# A nanobody against the exodeoxyribonuclease 7 small subunit

The target is the exodeoxyribonuclease 7 small subunit from Chloroflexota: MAKANPAVEQLTYEQALQELEKILADLESESRGLDDTMNLFERGRQLIQHCQTLLDKAELKVRTLGQNNDIEETED

The starting binder is a nanobody, numbered sequentially along its chain: QVQLVESGGGSVQAGGSLRLSCAASGNTLLLYAMGWFRQAPGKEREGVAALRSLNGKTYYADSVKGRFTVSLDNAKNTVYLQMNSLKPEDTALYYCAALRLPGLDLLNPNNPNLYWGQGTQVTVSA

The two are predicted to dock like this:
């Protein structure tokens, strides 16, 4: 907790969702200072953005497979 | 946890316009998405329009594309549905909904993580 968390971009979707659930529960608590609240909020925003990126990639991949049977992976 | 209050429903002639509002309160930090669903008499609830909170990306049912616009005022935690060119088949009870956790298919009324408002009636006369 006091040490650096893993970078958000290293998390799987399931790991990010699990941590986001914990952050949401912690933000419902009223027993913390402003700095801690802001840190949780910013981490939560990053987790949501990461989840959005992963879901957008999954949606695009499904659409591409359904559209023409070609998988054009130009990426690493 | 999240409380949603709709307003703006009413009766209008076909071709008319209405604007629905939905104010979110309570634990509204980090909401993933907000949107609108509707249920016509004798039919199942269906997704109408939704918006992802952080990036503003919008999603619409095919039946309303080009006629309805969803938007969000982040400062007020209020989502709007501008409904133009209304048709009698748009008559329904319109529900505001919020989603706290990421997920696919923002227009799926069966997502168990949705929080619901009480609904506001829209009636469109021929």
């Amino acid at each position: 907790m006091a040490k650096a968390n893993p970078a958000v971009e290293q998390l799987t979707y399931e790991q990010a969702l699990q941590e986001l659930e914990k952050i949401l529960a912690d933000l419902e608590s009223e027993s913390r200072g402003l700095d801690d609240t802001m840190n949780l909020f910013e981490r939560g925003r990053q987790l949501i953005q990461h989840c959005q990126t992963l879901l957008d990639k999954a949606e695009l991949k499904v659409r591409t497979l359904g559209q023409n049977n070609d998988i054009e992976e130009t990426e690493d | 946890q999240v409380q949603l209050v709709e307003s703006g429903g009413g009766s209008v002639q076909a071709g008319g316009s209405l604007r629905l509002s939905c104010a979110a309160s309570g634990n509204t930090l980090l909401l993933y998405a907000m949107g609108w669903f509707r249920q016509a008499p004798g039919k199942e609830r269906e997704g109408v329009a939704a918006l992802r909170s952080l990036n503003g990306k919008t999603y619409y049912a095919d039946s309303v594309k080009g006629r309805f616009t969803v938007s969000l005022d982040n400062a007020k935690n209020t989502v709007y549905l501008q409904m133009n060119s209304l048709k009698p088949e748009d008559t329904a009870l319109y529900y505001c909904a919020a989603l706290r956790l990421p997920g696919l298919d923002l227009l799926n009324p069966n997502n168990p993580n949705l929080y619901w408002g009480q609904g506001t009636q829209v009636t469109v006369s021929a």

All structures and binding effects here are computed predictions, and none is an experimental measurement.

1. Which is predicted to bind more strongly, L30R/Y32G/R100K or the starting design, our first incumbent? The incumbent, by a wide margin. In its CDR1 loop, L30 nestles among the target's L24, F41, G44, R45 and I48, while Y32 lies against I48 and Q52. Its R100, in CDR3, rests on target L24. The variant has no reliable docked position. Putting a charge into a largely greasy site and removing an aromatic ring could both hurt, but the three substitutions cannot be judged separately.

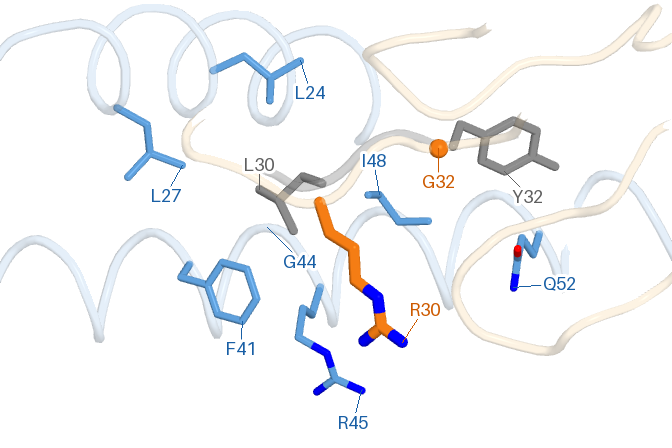
L30R and Y32G overlaid on the earlier pose near target L24, F41, I48 and Q52, with old side chains in gray, new ones in orange and target residues in blue. Dashes in these pictures mark polar contacts in a single prediction; some don't hold up in repeat predictions, and the text doesn't count them.

2. True or false: P102D changes predicted binding very little? False; it deteriorates sharply. The binder's P102, in CDR3, presses against target L17, L20 and C51, and its backbone forms a hydrogen bond with Y13. With aspartate there, the model finds no convincing complex. A carboxylate is costly to bury among nonpolar groups, and the loop may also miss the rigidity of proline.

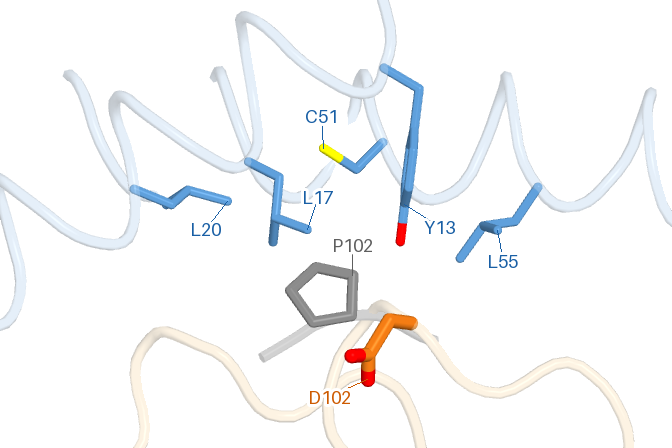
P102D beside target Y13, L17, L20 and C51.

3. Is the nanobody a worse binder after R100F? No, it is predicted to bind better, and R100F joins the incumbent. Phenylalanine sits against target L24 as arginine did, and the binder's neighboring L101 now reaches L24 too. An uncharged ring is plausibly a better partner for leucine than a long side chain with a charged tip.

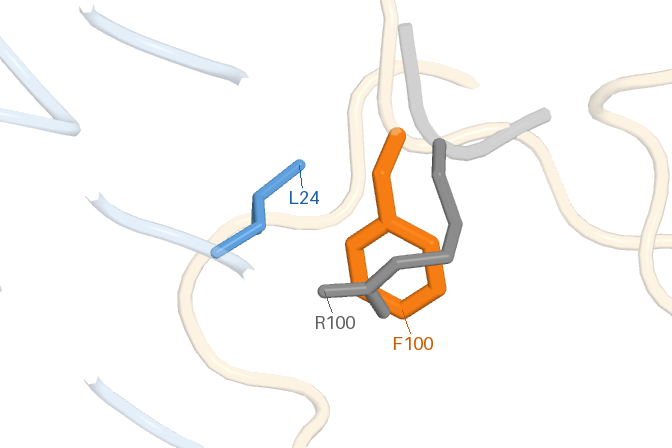
R100F next to target L24.

4. Would R52T/K57H/P102I leave binding unaffected? No, modelled binding drops steeply. In the incumbent's CDR2, R52 leans on target Q52 and forms a salt bridge with D56, whereas K57 has no lasting contact. Threonine cannot make that salt bridge, and isoleucine replaces the proline that sits against target L20 and C51. The variant cannot be placed with confidence, and either change might be responsible.

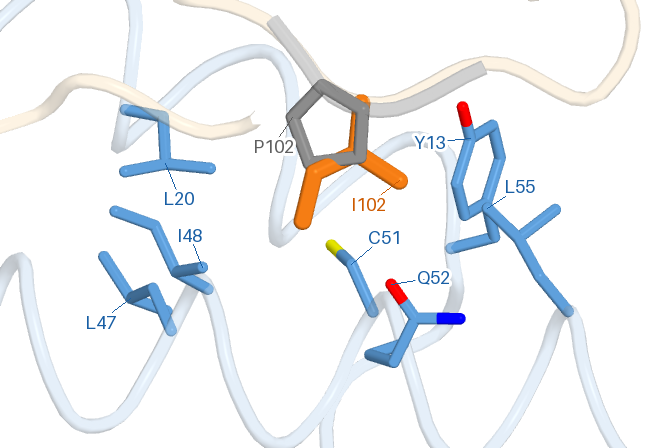
P102I with target Y13, L20, I48 and C51.

5. How does L54V/P102W/L104R rank against the incumbent? The incumbent is predicted to bind far more strongly. Its L54 covers target I48 and Q49, P102 lies against L20 and C51, and L104 meets L55. The variant shortens the first side chain, greatly enlarges the second and puts a charge on the third. No dependable pose remains, perhaps because three nonpolar contacts are disturbed at once.

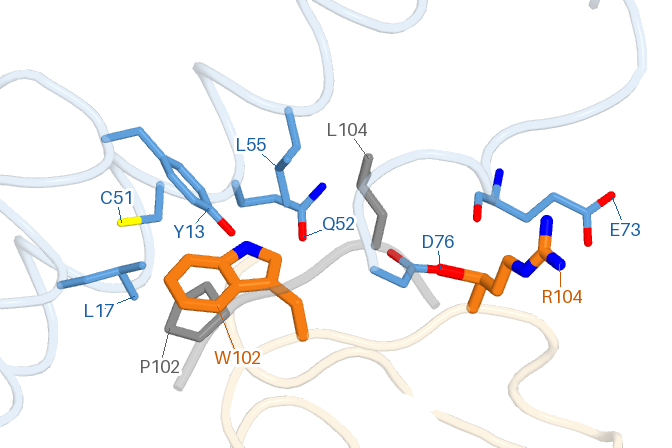
P102W and L104R near target Y13, L17, C51 and L55.

6. True or false: N27T makes little difference to predicted binding? False; it falls a long way, and the complex becomes uncertain. The binder's N27, in CDR1, only grazes target L27 in the incumbent, although it forms a hydrogen bond with E28 in the starting design. So light a contact does not explain the loss. Asparagine may support a loop shape that branched threonine cannot.

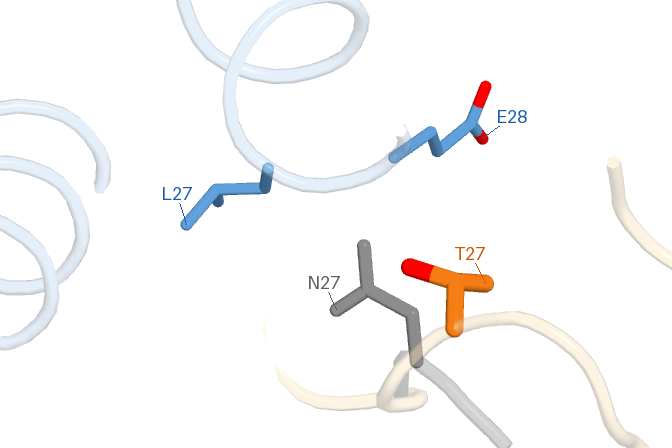
N27T beside target L27 and E28.

7. Does F100L make this a worse binder? Yes, the prediction is worse. The binder's phenylalanine sits firmly on target L24, while leucine merely brushes L20 and L24. A new backbone hydrogen bond between binder Q1 and target E28 does not make up the difference. Being hydrophobic seems insufficient here, and the ring's reach probably matters.

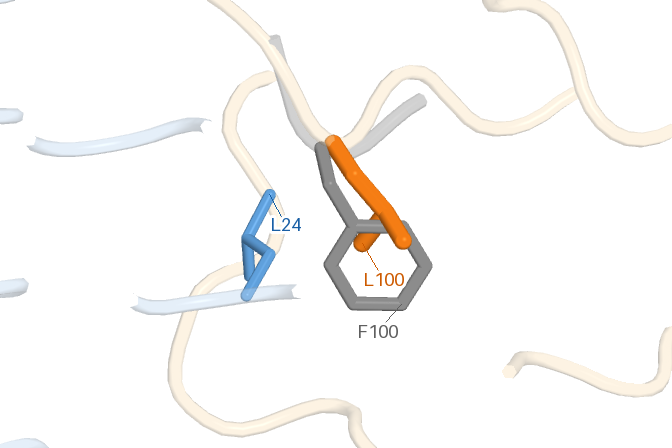
F100L next to target L24.

8. Is it true that Y32H leaves binding as it is? No, it is expected to drop. The binder's tyrosine spans target I48 and Q52, but the smaller, more polar histidine keeps only Q52. The salt bridge from binder R52 to target D56 also disappears, suggesting that the tyrosine helps organize its surroundings as well as supplying surface.

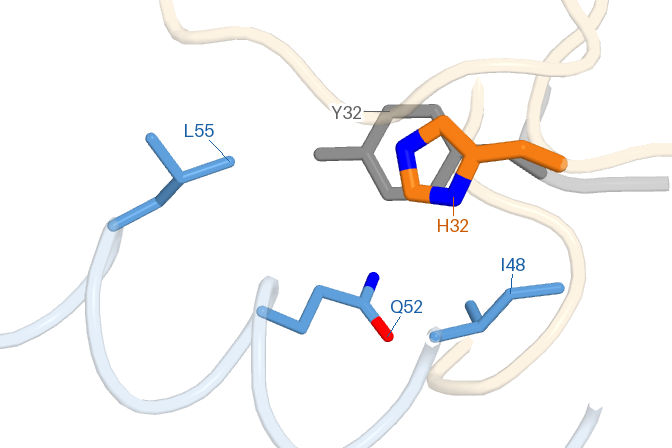
Y32H with target I48, Q52 and L55.

9. Which comes out ahead, L30D/L101A/L104W or the incumbent? The incumbent, with far stronger predicted binding. Aspartate brings a charge to the site that binder L30 fills near target F41 and I48. Alanine removes most of binder L101, which lies along target L17, L20, E21 and L24, and tryptophan adds bulk beside target L55. The variant has no trustworthy pose. The first two changes look costly chemically, though none is isolated.

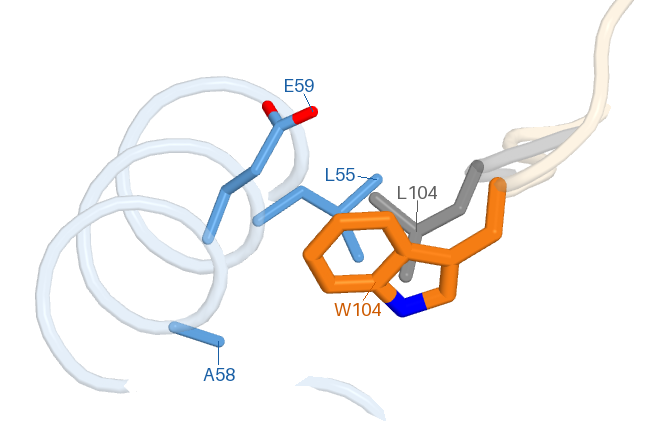
L104W overlaid on the earlier pose near target L55, A58 and E59.

10. True or false: L29W/R52H/L104M changes binding very little? True, according to the model, so the incumbent stays. At binder position 29 in CDR1, tryptophan extends the contact from target F41 to L27, T37 and M38. Binder M104 adds target E59 to L55, and P102 picks up I48. Meanwhile H52 hardly reaches target Q52 and gives up the salt bridge to D56. Gains and losses may cancel, and the salt bridge is evidently dispensable in this combination.

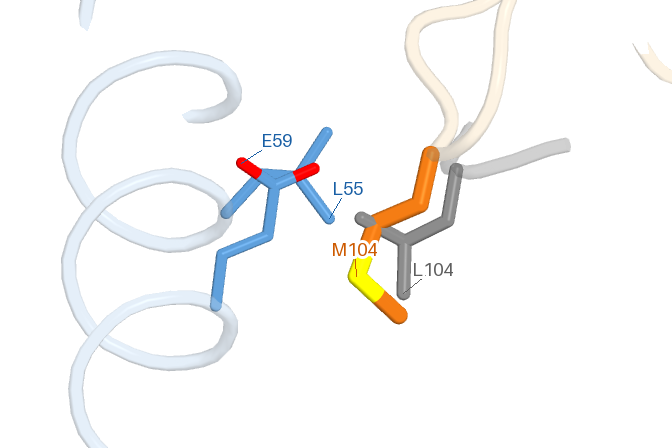
L104M beside target L55 and E59.

11. Is the binder worse off after F100R/L104A/L107G? Yes, its predicted binding is much worse, with no settled pose. Restoring arginine undoes the favorable substitution against target L24, and alanine trims the side chain that meets target L55. Binder L107 has no steady target contact, but glycine could loosen CDR3. Since the starting design docks with R100, the other two changes probably contribute.

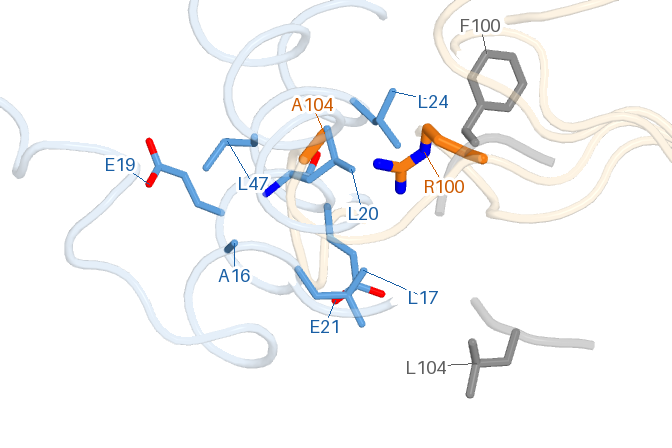
L104A and F100R overlaid on the earlier pose, with target L17, L20, E21 and L24.

12. Would binding be unaffected by P102K? No, the model predicts a large drop and cannot dock the variant convincingly. Lysine replaces the proline that touches target L20 and C51 and makes a backbone hydrogen bond to Y13. Both charges have now fared badly as single substitutions, which points to a need for a compact nonpolar residue, proline's backbone shape, or both.

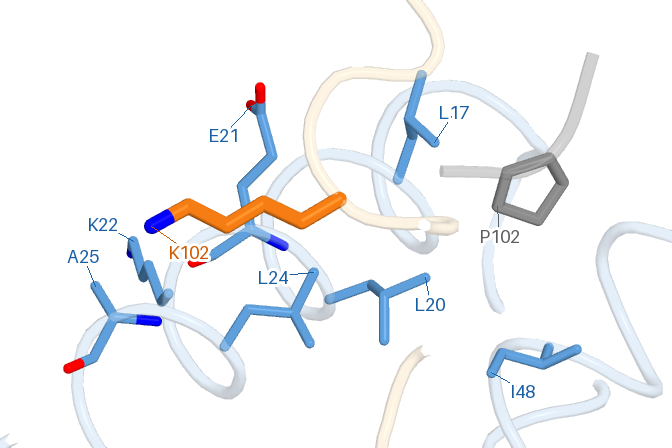
P102K overlaid on the earlier pose near target L17, L20, E21 and L24.

13. Between N27L and the incumbent, which binds more strongly? The incumbent is far ahead in the prediction. A leucine might seem a natural partner for the target's L27, which the binder's asparagine only skims, yet no reliable complex emerges. The contacts again offer little explanation. With both threonine and leucine disfavored, asparagine's amide or its backbone preferences may be what counts.

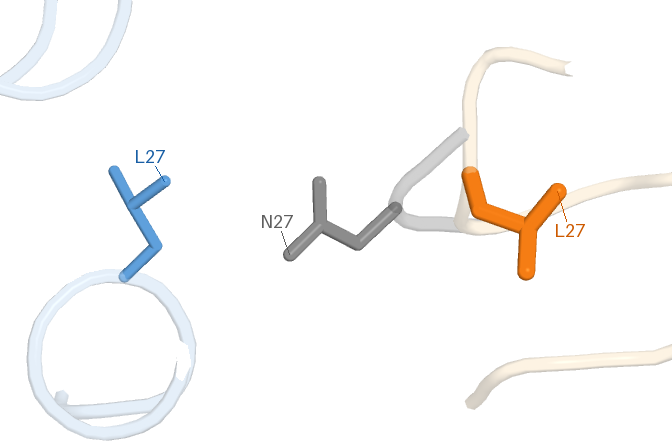
N27L overlaid on the earlier pose beside target L27.

14. True or false: F100I has little effect on binding? False; computed binding weakens. The binder's isoleucine makes only glancing contact with target L24, where phenylalanine is well seated. This echoes F100L and suggests that neither aliphatic side chain fills the space as well as the broad ring.

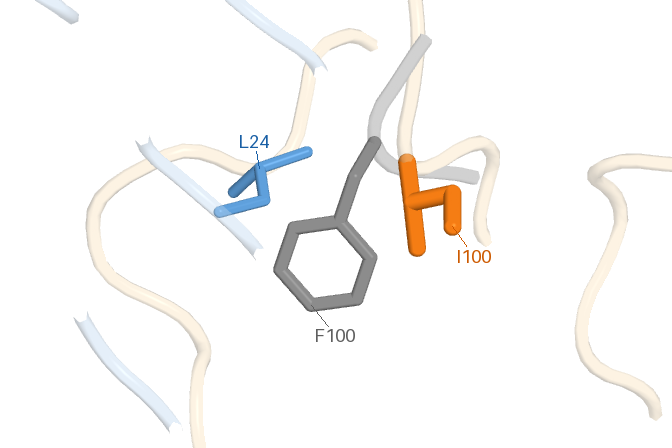
F100I next to target L24.

15. Does L30Q leave the binder worse than the incumbent? Yes, far worse in the prediction, and its placement becomes uncertain. This trial changes only the leucine that sits among target L24, F41, G44, R45 and I48. Glutamine is similar in size, but its amide needs hydrogen bond partners that this site is unlikely to offer. The result also fits the losses in the variants carrying L30R and L30D.

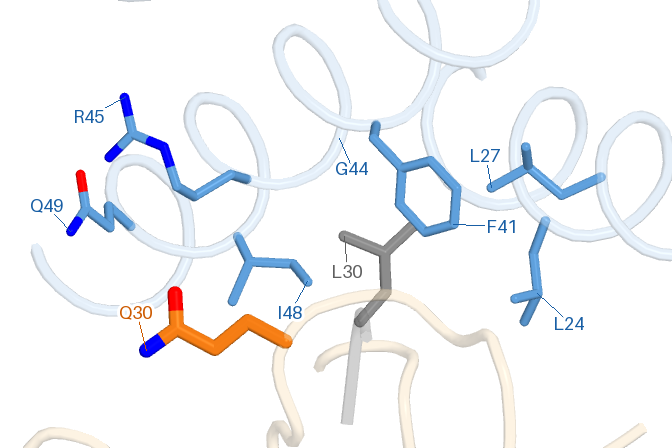
L30Q among target L24, F41, G44, R45 and I48.

16. Is it true that G103M would have no effect on binding? No, predicted binding rises, and the incumbent takes on G103M. The binder's glycine, in CDR3, lightly touches target Y13 and L55, and methionine does the same while also brushing D76. Nearby, binder P102 gains a contact with target I48, as binder L54 loses its own. These shifts do not clearly explain the gain, but a less flexible loop may help.

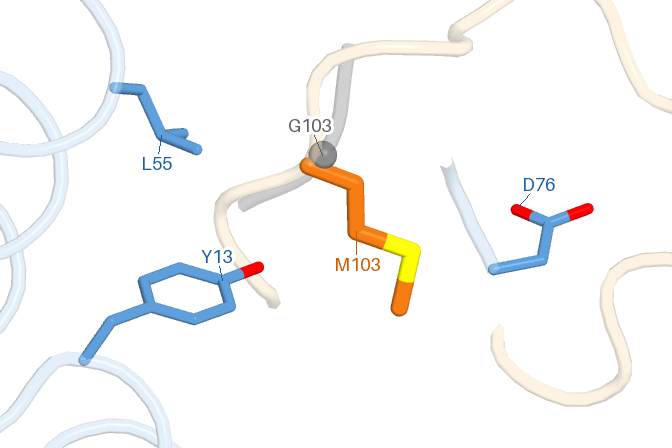
G103M near target Y13, L55 and D76.

17. Which ranks higher, F100H or the incumbent? The incumbent, whose modelled binding is much stronger. Histidine keeps a flat ring at binder position 100, but a smaller, more polar one that seems ill suited to target L24, and no credible pose is found. Polarity cannot be the whole story, since the original arginine docks. Its long hydrocarbon stem may provide a contact that histidine cannot.

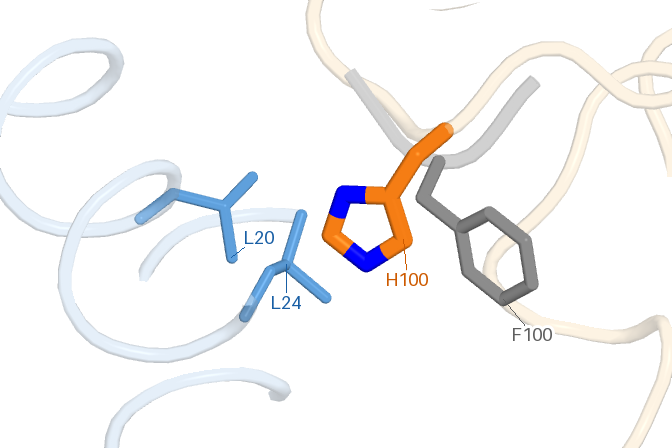
F100H overlaid on the earlier pose near target L20 and L24.

18. True or false: N55D barely alters binding? False; it is predicted to improve, and N55D is carried forward. The binder's asparagine, in CDR2, scarcely touches target Q52, whereas aspartate forms a hydrogen bond with it. Binder Y32 loses its hydrogen bond to the same glutamine. A charged acceptor may be the better partner for that amide, enough to offset sitting near the target's negative D56.

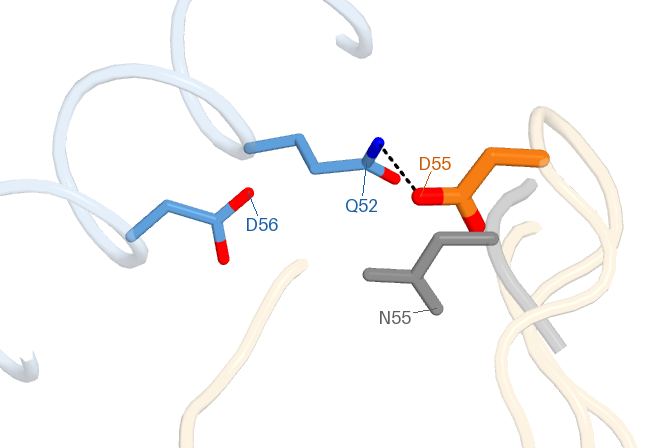
N55D beside target Q52 and D56.

19. Is this a worse binder after L29M/L104F/D105G? No, it is predicted to bind better, and all three substitutions are kept. Binder M29 rests on target F41 and F104 on L55 and E59, just as the leucines did. Position 105 has no steady target contact before or after, and binder Y32 loses touch with target I48. Closer packing or a more accommodating CDR3 could be at work, but the contacts do not show why it improves or which substitution matters.

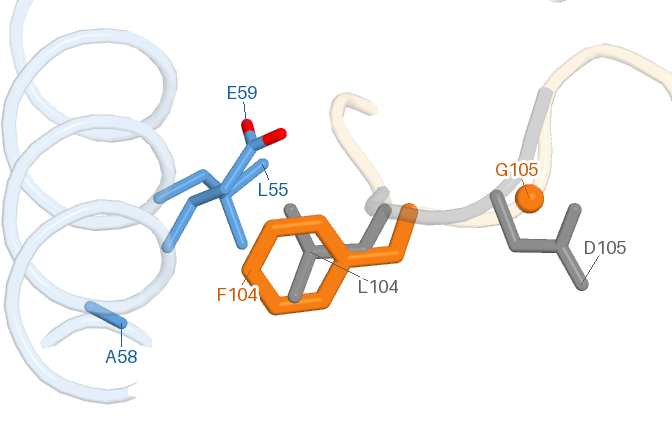
L104F and D105G near target L55, A58 and E59.

The best design overall carries L29M/N55D/R100F/G103M/L104F/D105G. It has a confidently modelled interface and is predicted to bind far better than the start. Its sequence is: QVQLVESGGGSVQAGGSLRLSCAASGNTMLLYAMGWFRQAPGKEREGVAALRSLDGKTYYADSVKGRFTVSLDNAKNTVYLQMNSLKPEDTALYYCAALFLPMFGLLNPNNPNLYWGQGTQVTVSA

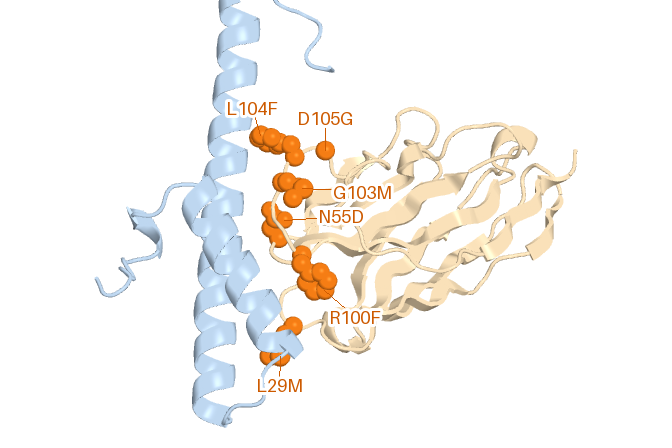
The whole final complex, with the target in pale blue, the binder in pale orange and side chains that differ from the start as orange spheres.

What does this target want from a binder? The predictions favor nonpolar side chains fitted closely to its helices. Binder L30 fills the site around target L24, F41 and I48, and in CDR3, F100 covers L24, L101 lies along L17, L20 and E21, and P102 meets L20, I48 and C51 while its backbone bonds to Y13. Single substitutions support leucine at 30, phenylalanine at 100, proline at 102 and methionine over glycine at 103. Binder positions 29 and 104 appear more tolerant, accepting several large hydrophobic residues against target F41 and L55, respectively.

Around that core, the models favor asparagine at binder position 27, which bonds to target E28 in the final design, along with tyrosine at 32 and aspartate at 55, both facing target Q52. Binder R52 adds a salt bridge to target D56, though one variant holds level without it. The predictions argue against polar or charged residues at binder positions 30 and 102, against histidine, leucine or isoleucine at 100, and against replacing N27 just because its contact can look slight.